The target was nucleoside 2-deoxyribosyltransferase from Eubacteriales, an enzyme that transfers deoxyribose between nucleobases. The sequence used may represent one domain of the protein.

Target sequence: MFIDKNGVVRMPKAYLAGTEIFYPDSKETQKKYHALCEKYGFIGFYPEDEAPEDEYAEYVKKDDSLHEMEMQLFTHDLNHIKRTDIIIANLNDYRGNEPDSGTAVECGLAWGYGHRCFAFIDDARPMKERFKGVKKVREDGTVTDKDGAKLEDFDSPLNLMFCDFTIFEGNFEDALKGIRKIFNEELIAAGYQPFEVK

The binder was a nanobody (VHH) of 114 residues. Both chains are numbered sequentially, so nanobody positions do not follow an antibody numbering scheme.

Starting design: QVQLVESGGGLVQAGGSLRLSCAASGSTISDKVMGWYRQAPGKQRELVAAITSYDGTLYADSVKGRFTLSRDNAKNTVYLQMNSLKPEDTAVYYCNVETWIDYWGQGTQVTVSS

Here is the predicted structure of the unmutated complex.
Amino acid sequence: MFIDKNGVVRMPKAYLAGTEIFYPDSKETQKKYHALCEKYGFIGFYPEDEAPEDEYAEYVKKDDSLHEMEMQLFTHDLNHIKRTDIIIANLNDYRGNEPDSGTAVECGLAWGYGHRCFAFIDDARPMKERFKGVKKVREDGTVTDKDGAKLEDFDSPLNLMFCDFTIFEGNFEDALKGIRKIFNEELIAAGYQPFEVK
Amino acid sequence: QVQLVESGGGLVQAGGSLRLSCAASGSTISDKVMGWYRQAPGKQRELVAAITSYDGTLYADSVKGRFTLSRDNAKNTVYLQMNSLKPEDTAVYYCNVETWIDYWGQGTQVTVSS
Repeated sequence: MFIDKNGVVRMPKAYLAGTEIFYPDSKETQKKYHALCEKYGFIGFYPEDEAPEDEYAEYVKKDDSLHEMEMQLFTHDLNHIKRTDIIIANLNDYRGNEPDSGTAVECGLAWGYGHRCFAFIDDARPMKERFKGVKKVREDGTVTDKDGAKLEDFDSPLNLMFCDFTIFEGNFEDALKGIRKIFNEELIAAGYQPFEVK
Repeated sequence: QVQLVESGGGLVQAGGSLRLSCAASGSTISDKVMGWYRQAPGKQRELVAAITSYDGTLYADSVKGRFTLSRDNAKNTVYLQMNSLKPEDTAVYYCNVETWIDYWGQGTQVTVSS
């Protein structure tokens, strides 16, 4: 339960972004994340979820080409992002020192649509502290990677493009708890009892 | 296609009680979020009470302690027990299932006379 852009109290629809879909246990994670969303008062969309209606079927014809399959999947995910109210993104490092690029694009799209933007990471230390690998220091004190490329130093765990995200240190459930606290404070201010988690 | 049918509305004196029912068909409600909304003439529709499949609840401050939402999964029905009714509770009450596509009932009139 949250207050939407029109001042109406209803269930928040959350786009669940992250690399969990690439792992062998993705189906188990999907079930777990849906159960957690229900517990904390969210309607979660996990990327492999089917839409209630196949909205892209009229605009994208079924075909065998790899590019057309990509366009169908992209369009499906885009339409789901558009229809959600919030994004909850796993921004842990994926194959390096940065979040998954697909997840980052989804974050940018959600922000662009005016969604409320939330993320979780295991390690919320500033970027220069959590960076993995060889670090160098320039004469002026600038911290760089092994190639001399500057590390951002905004006292933030992530690239500055995530600066308007609320970041929770912990796992997906920790993020839901944190968001529930924020939304309950807003509900109370609007003349509602807090949503009770059982 | 989910369908919701409200019943139990009517005219009651202040301090009285009513029990609203919302019978669902076309989907089970056991894994769904169910809510009651109300709309008085000239006002915006507002959430009164909601319950999740995990029995998480939310009530508007104006009804806390007077209204109780409950679910009977065997009957595929939600109930709103309304006690200590006030003239300010006069509205059309709507049942809602919050899914990816929200479903609404047709509404039931509740009128509380002073």

The site brought together the target's N-terminal segment (M1 and V9 to K13), its C-terminal loop (G191 to K198), helix residues E38 and K39, and a patch around F45, H80 and R83. In the starting design, the binder's framework and CDR2 lay against the two terminal segments, CDR2 also reached E38 and K39, and CDR3 met M11, K13 and the F45 patch.

All structures and binding outcomes described here came from computational prediction, and none was measured experimentally. A script chose the edits, and each design was compared with the template, meaning the best design up to that point.

Y54K, in CDR2, was predicted to bind much more weakly than the starting design. The binder's Y54 had packed against target E38 and K39, whereas the lysine design could not be placed on the target with confidence. A broad, flat side chain may suit this helix surface better than a narrow, flexible one.

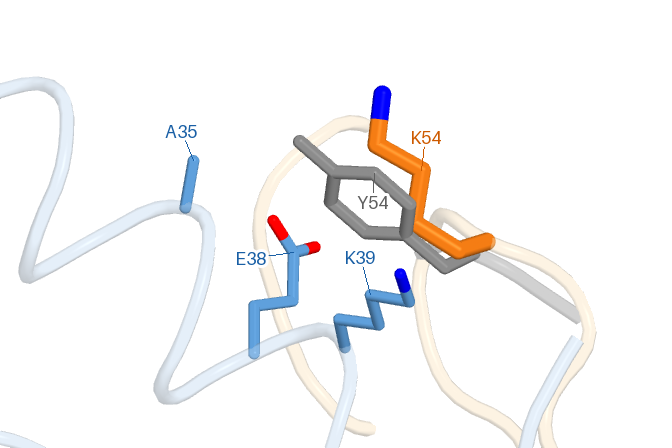
Y54K near target A35, E38 and K39, with the old side chain in gray, the new one in orange and target residues in blue. Dashes in these pictures mark polar contacts in a single prediction; a bond that most other predictions lack is treated as absent in the text.

G56Y, also in CDR2, was expected to hurt binding severely. The glycine had only grazed target F195, E196 and K198, and no reliable complex emerged with tyrosine. A large ring may have crowded the target's C-terminal loop or changed the shape of CDR2.

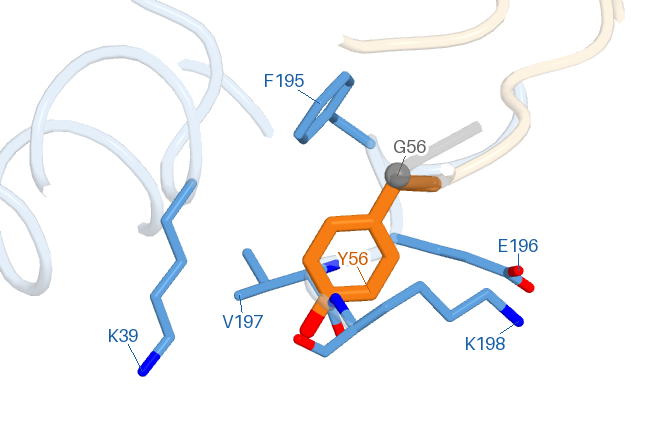
G56Y laid onto the earlier design's pose, near target K39 and F195 to K198.

The paired CDR2 edits T52Q and Y54G weakened predicted binding. In the template, T52 rested on target F195 and Y54 on E38 and K39, but the new design had an uncertain pose. Lengthening one side chain and removing the other could each have disturbed this packing, and their effects could not be separated.

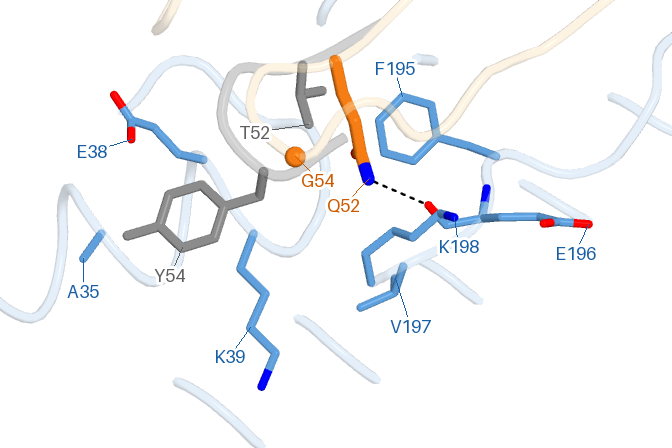
T52Q and Y54G near target A35, E38, K39 and F195 to K198.

A design combining D31G in CDR1 with T52D in CDR2 was predicted to bind far more weakly. D31 had made only marginal contact with target E38, while T52 packed on F195. The variant gave no dependable pose. A carboxylate would be a poor partner for a phenyl ring, although the new glycine in CDR1 may also have contributed.

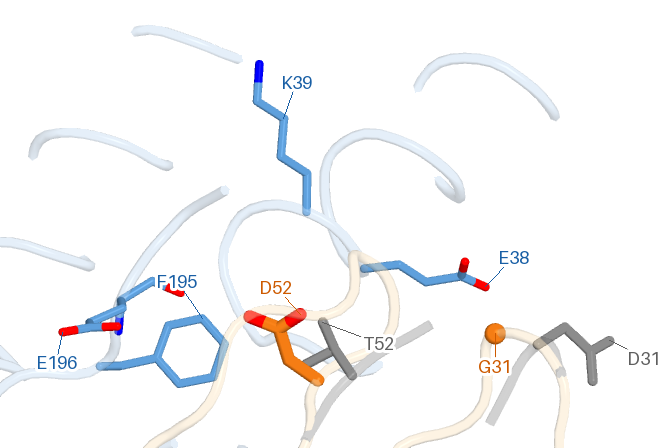
T52D and D31G laid onto the earlier design's pose, near target E38, K39, F195 and E196.

D55G, in CDR2, was expected to help binding. Aspartate and glycine both lay at the fringe of target K198, so local contacts did not explain the gain. Elsewhere, the backbone of binder W100 gained a hydrogen bond to target K13. Glycine may have eased the CDR2 turn and let the nanobody settle differently. This design became the template.

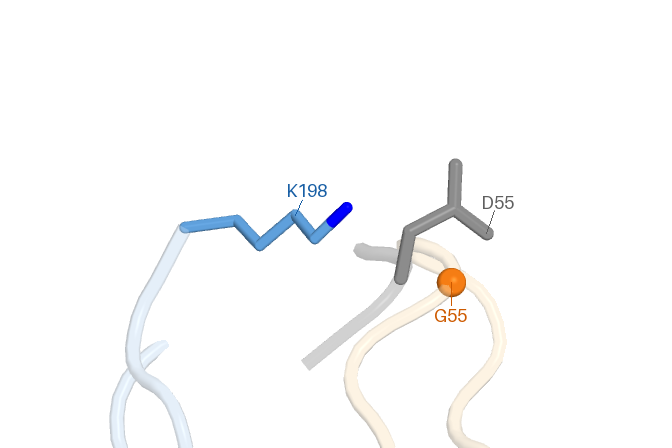
D55G near target K198.

On this template, Y54T caused a large loss in predicted binding. The tyrosine's packing against target E38 and K39 disappeared, and threonine merely brushed K198. The short, branched side chain apparently could not span the distance to the helix. New packing between binder W100 and target T84 did not make up for the loss.

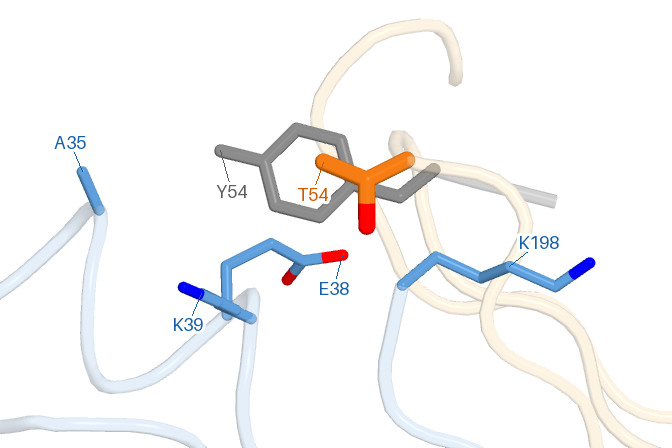
Y54T near target A35, E38, K39 and K198.

T57K, in CDR2, left predicted binding essentially unchanged. Both side chains had only glancing contact with target P194 and E196. Despite the nearby glutamate, the lysine formed no salt bridge, and the template was kept.

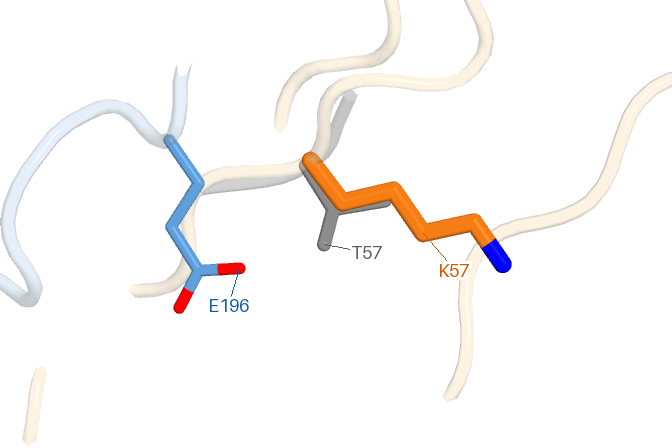
T57K near target E196.

With W100F in CDR3, the nanobody was predicted to bind more weakly. Tryptophan had packed on target F45, A51 and H80, with its backbone hydrogen-bonded to K13. Phenylalanine retained F45 and H80 and met R83, but lost A51 and the hydrogen bond. An aromatic ring alone was evidently insufficient, perhaps because the smaller side chain held the loop less well against K13.

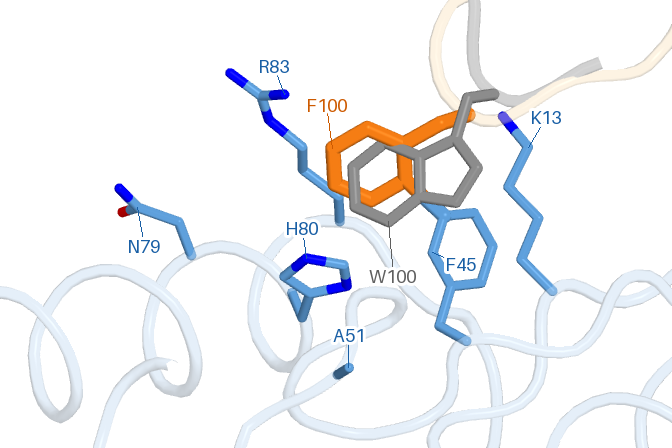
W100F near target K13, F45, A51, N79, H80 and R83.

D31Y, in CDR1, was expected to hurt binding. Tyrosine, like the aspartate before it, scarcely reached target E38. The larger side chain therefore added no useful packing, and the contacts offered no explanation for the decline.

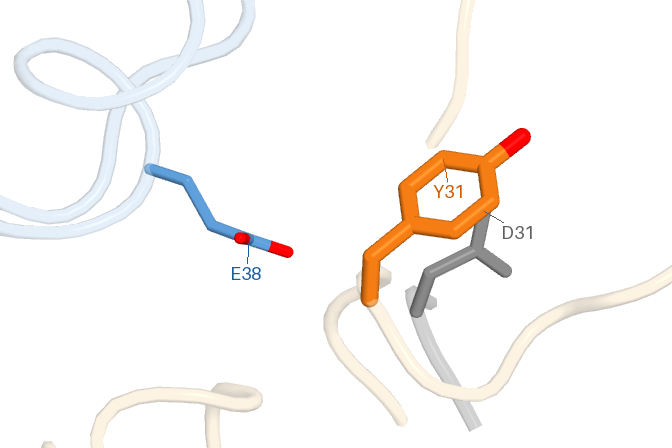
D31Y near target E38.

For G56S, the prediction was much weaker binding. Glycine had made little contact with target E196 and K198, whereas serine hydrogen-bonded to the backbone of both and packed on F195. However, two hydrogen bonds elsewhere were lost, from the backbone of binder L47 to target Y192 and from that of W100 to K13. On this template, the local gain may have pulled the nanobody away from more valuable contacts.

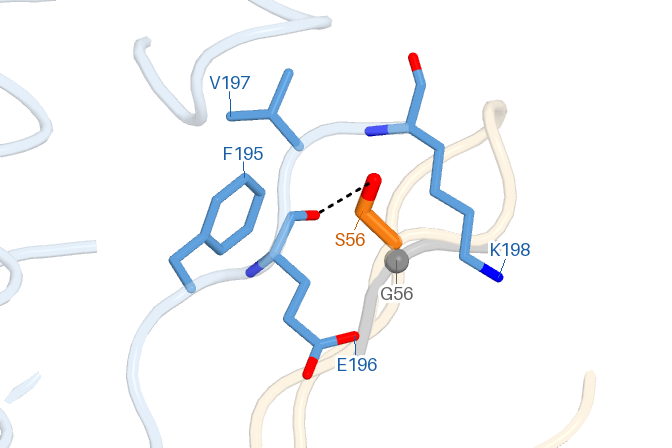
G56S near target F195, E196, V197 and K198.

E98Q, in CDR3, was predicted to bind much more tightly. In the template, glutamate packed only on target M11. Glutamine packed on both R10 and M11 and hydrogen-bonded to the M11 backbone, restoring contacts that glutamate had made in the starting design. The neutral amide can both donate and accept hydrogen bonds, and is probably less costly than a carboxylate to bury beside methionine. Although binder L47 lost its packing on target M1, this design became the template, carrying D55G and E98Q.

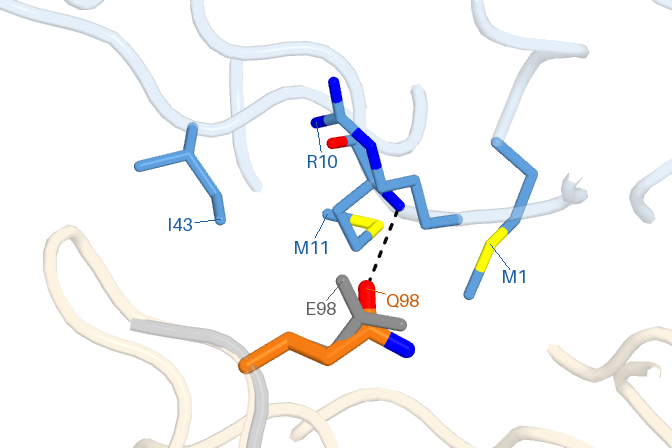
E98Q near target M1, R10, M11 and I43.

Y54R made little difference to predicted binding. Arginine preserved the tyrosine's packing on target E38 and K39 and added a hydrogen bond to the K198 backbone. Its long side chain and flat guanidinium group may have substituted for the ring in a way that threonine and lysine had not, although those were tested on earlier templates. Positive charge alone was thus unlikely to explain the lysine result. Y54 was retained.

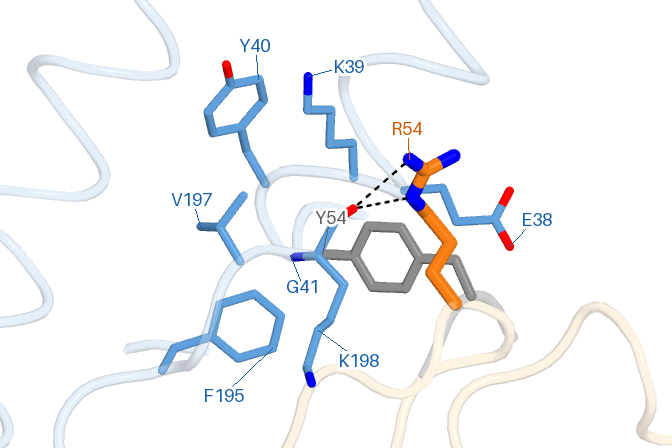
Y54R near target E38 to G41, F195, V197 and K198.

Together, G55F in CDR2 and T99R in CDR3 were expected to hurt binding greatly. Where glycine had just grazed target K198, phenylalanine packed on E38, K39 and F195. Arginine, like threonine, remained on the margins of target K13 and I43. The added packing did not account for the loss. Giving up glycine may have strained the CDR2 turn, but an effect of R99 could not be excluded.

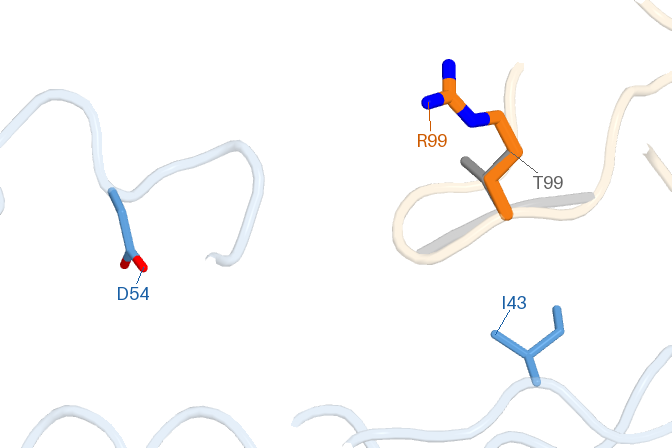
T99R near target I43 and D54.

Q98L sharply weakened predicted binding. Glutamine had packed on target R10 and M11 and hydrogen-bonded to the M11 backbone, while the leucine design had no well-defined pose. Leucine is also neutral, but its side chain cannot form hydrogen bonds. The benefit of E98Q therefore seemed to depend on keeping a polar group as well as removing the charge.

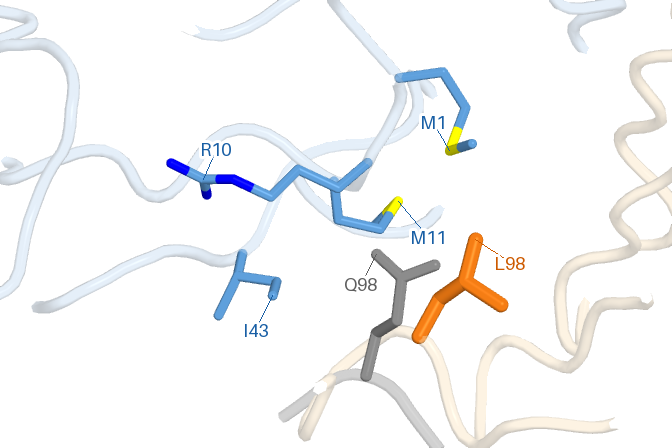
Q98L near target M1, R10, M11 and I43.

The design with S27Q in CDR1 and G56S in CDR2 was predicted to bind more tightly. Position 27 made no consistent target contact with either side chain. At position 56, the glycine's faint contacts with target F195, E196 and K198 gave way to packing and a hydrogen bond between serine and E196. Binder Y54 now hydrogen-bonded to the E196 backbone and packed on K198, and the Y59 backbone gained a hydrogen bond to target Q193. In exchange, binder D61 and K64 lost hydrogen bonds to Q193, and Q98 lost its packing on R10.

G56S alone had been strongly unfavorable in the earlier prediction, but here it was accompanied by Q27 and Q98 and kept the L47 and W100 backbone hydrogen bonds. Its effect may depend on the rest of the binder, and neither new edit could be credited separately. Both were carried into the template.

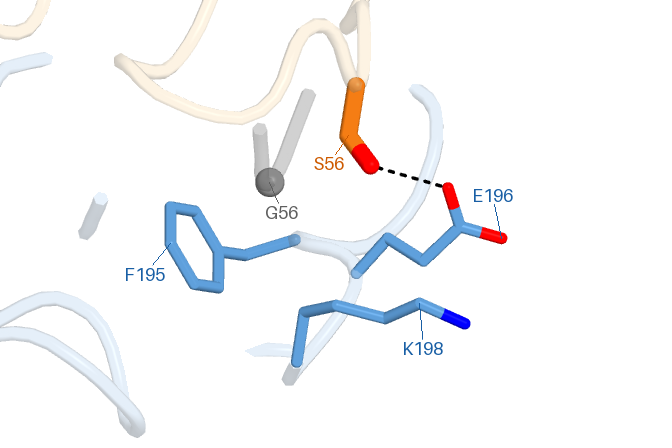
G56S near target F195, E196 and K198.

W100R was expected to neither help nor hurt appreciably. Arginine kept the tryptophan's backbone hydrogen bond to target K13 and its packing on F45, but gave up packing on K13, H80, R83 and T84. It instead formed a salt bridge with D49 and a hydrogen bond to H34, while binder Q98 exchanged packing on target M1 for R10. The polar contacts plausibly offset the lost packing, a compensation unavailable to phenylalanine. W100 remained in the template.

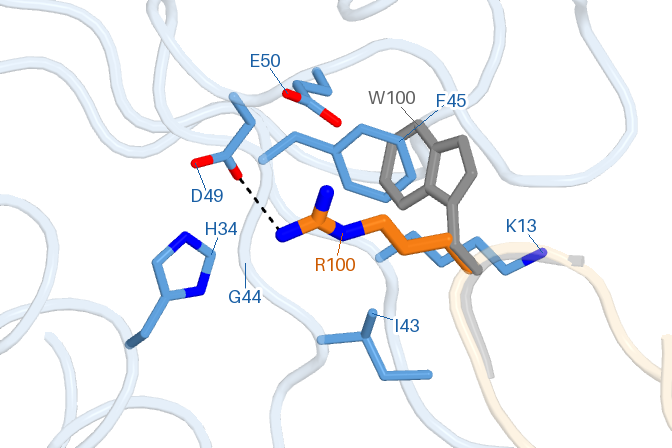
W100R near target K13, H34, I43 to F45, D49 and E50.

The best design overall carried S27Q, D55G, G56S and E98Q. It was predicted to bind far more tightly than the starting design, with a confidently modelled interface.

Final design: QVQLVESGGGLVQAGGSLRLSCAASGQTISDKVMGWYRQAPGKQRELVAAITSYGSTLYADSVKGRFTLSRDNAKNTVYLQMNSLKPEDTAVYYCNVQTWIDYWGQGTQVTVSS

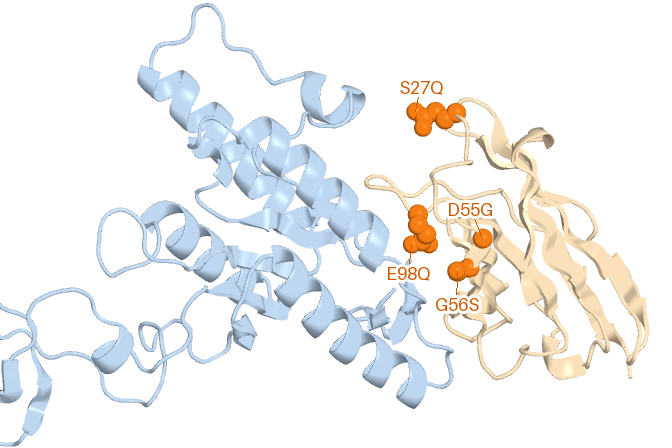
The final complex, with the target in pale blue, the binder in pale orange and the side chains that differ from the start as orange spheres.

The predictions favored a binder that held both terminal segments of the target and the F45 patch. In CDR3, they favored a neutral amide at position 98, able to hydrogen-bond to the backbone of target M11. Position 100 suited a large side chain that packed on F45 while its backbone bonded to K13, either tryptophan reaching H80 and R83 or arginine reaching D49. In CDR2, they favored tyrosine or arginine at 54 and glycine at 55. Threonine at 52 stayed against target F195, though it was replaced only in paired edits. Serine at 56 was favored only in the presence of Q27 and Q98. Binder Y37, L47 and L58 to D61 supported the final interface against target M1, V9 and G191 to F195, but were never varied.

The predictions argued against lysine or threonine at 54, a bulky ring at 56, leucine at 98, phenylalanine at 100 and tyrosine at 31. They also gave no reward for extra local contacts that came at the expense of the backbone hydrogen bonds to target K13 and Y192.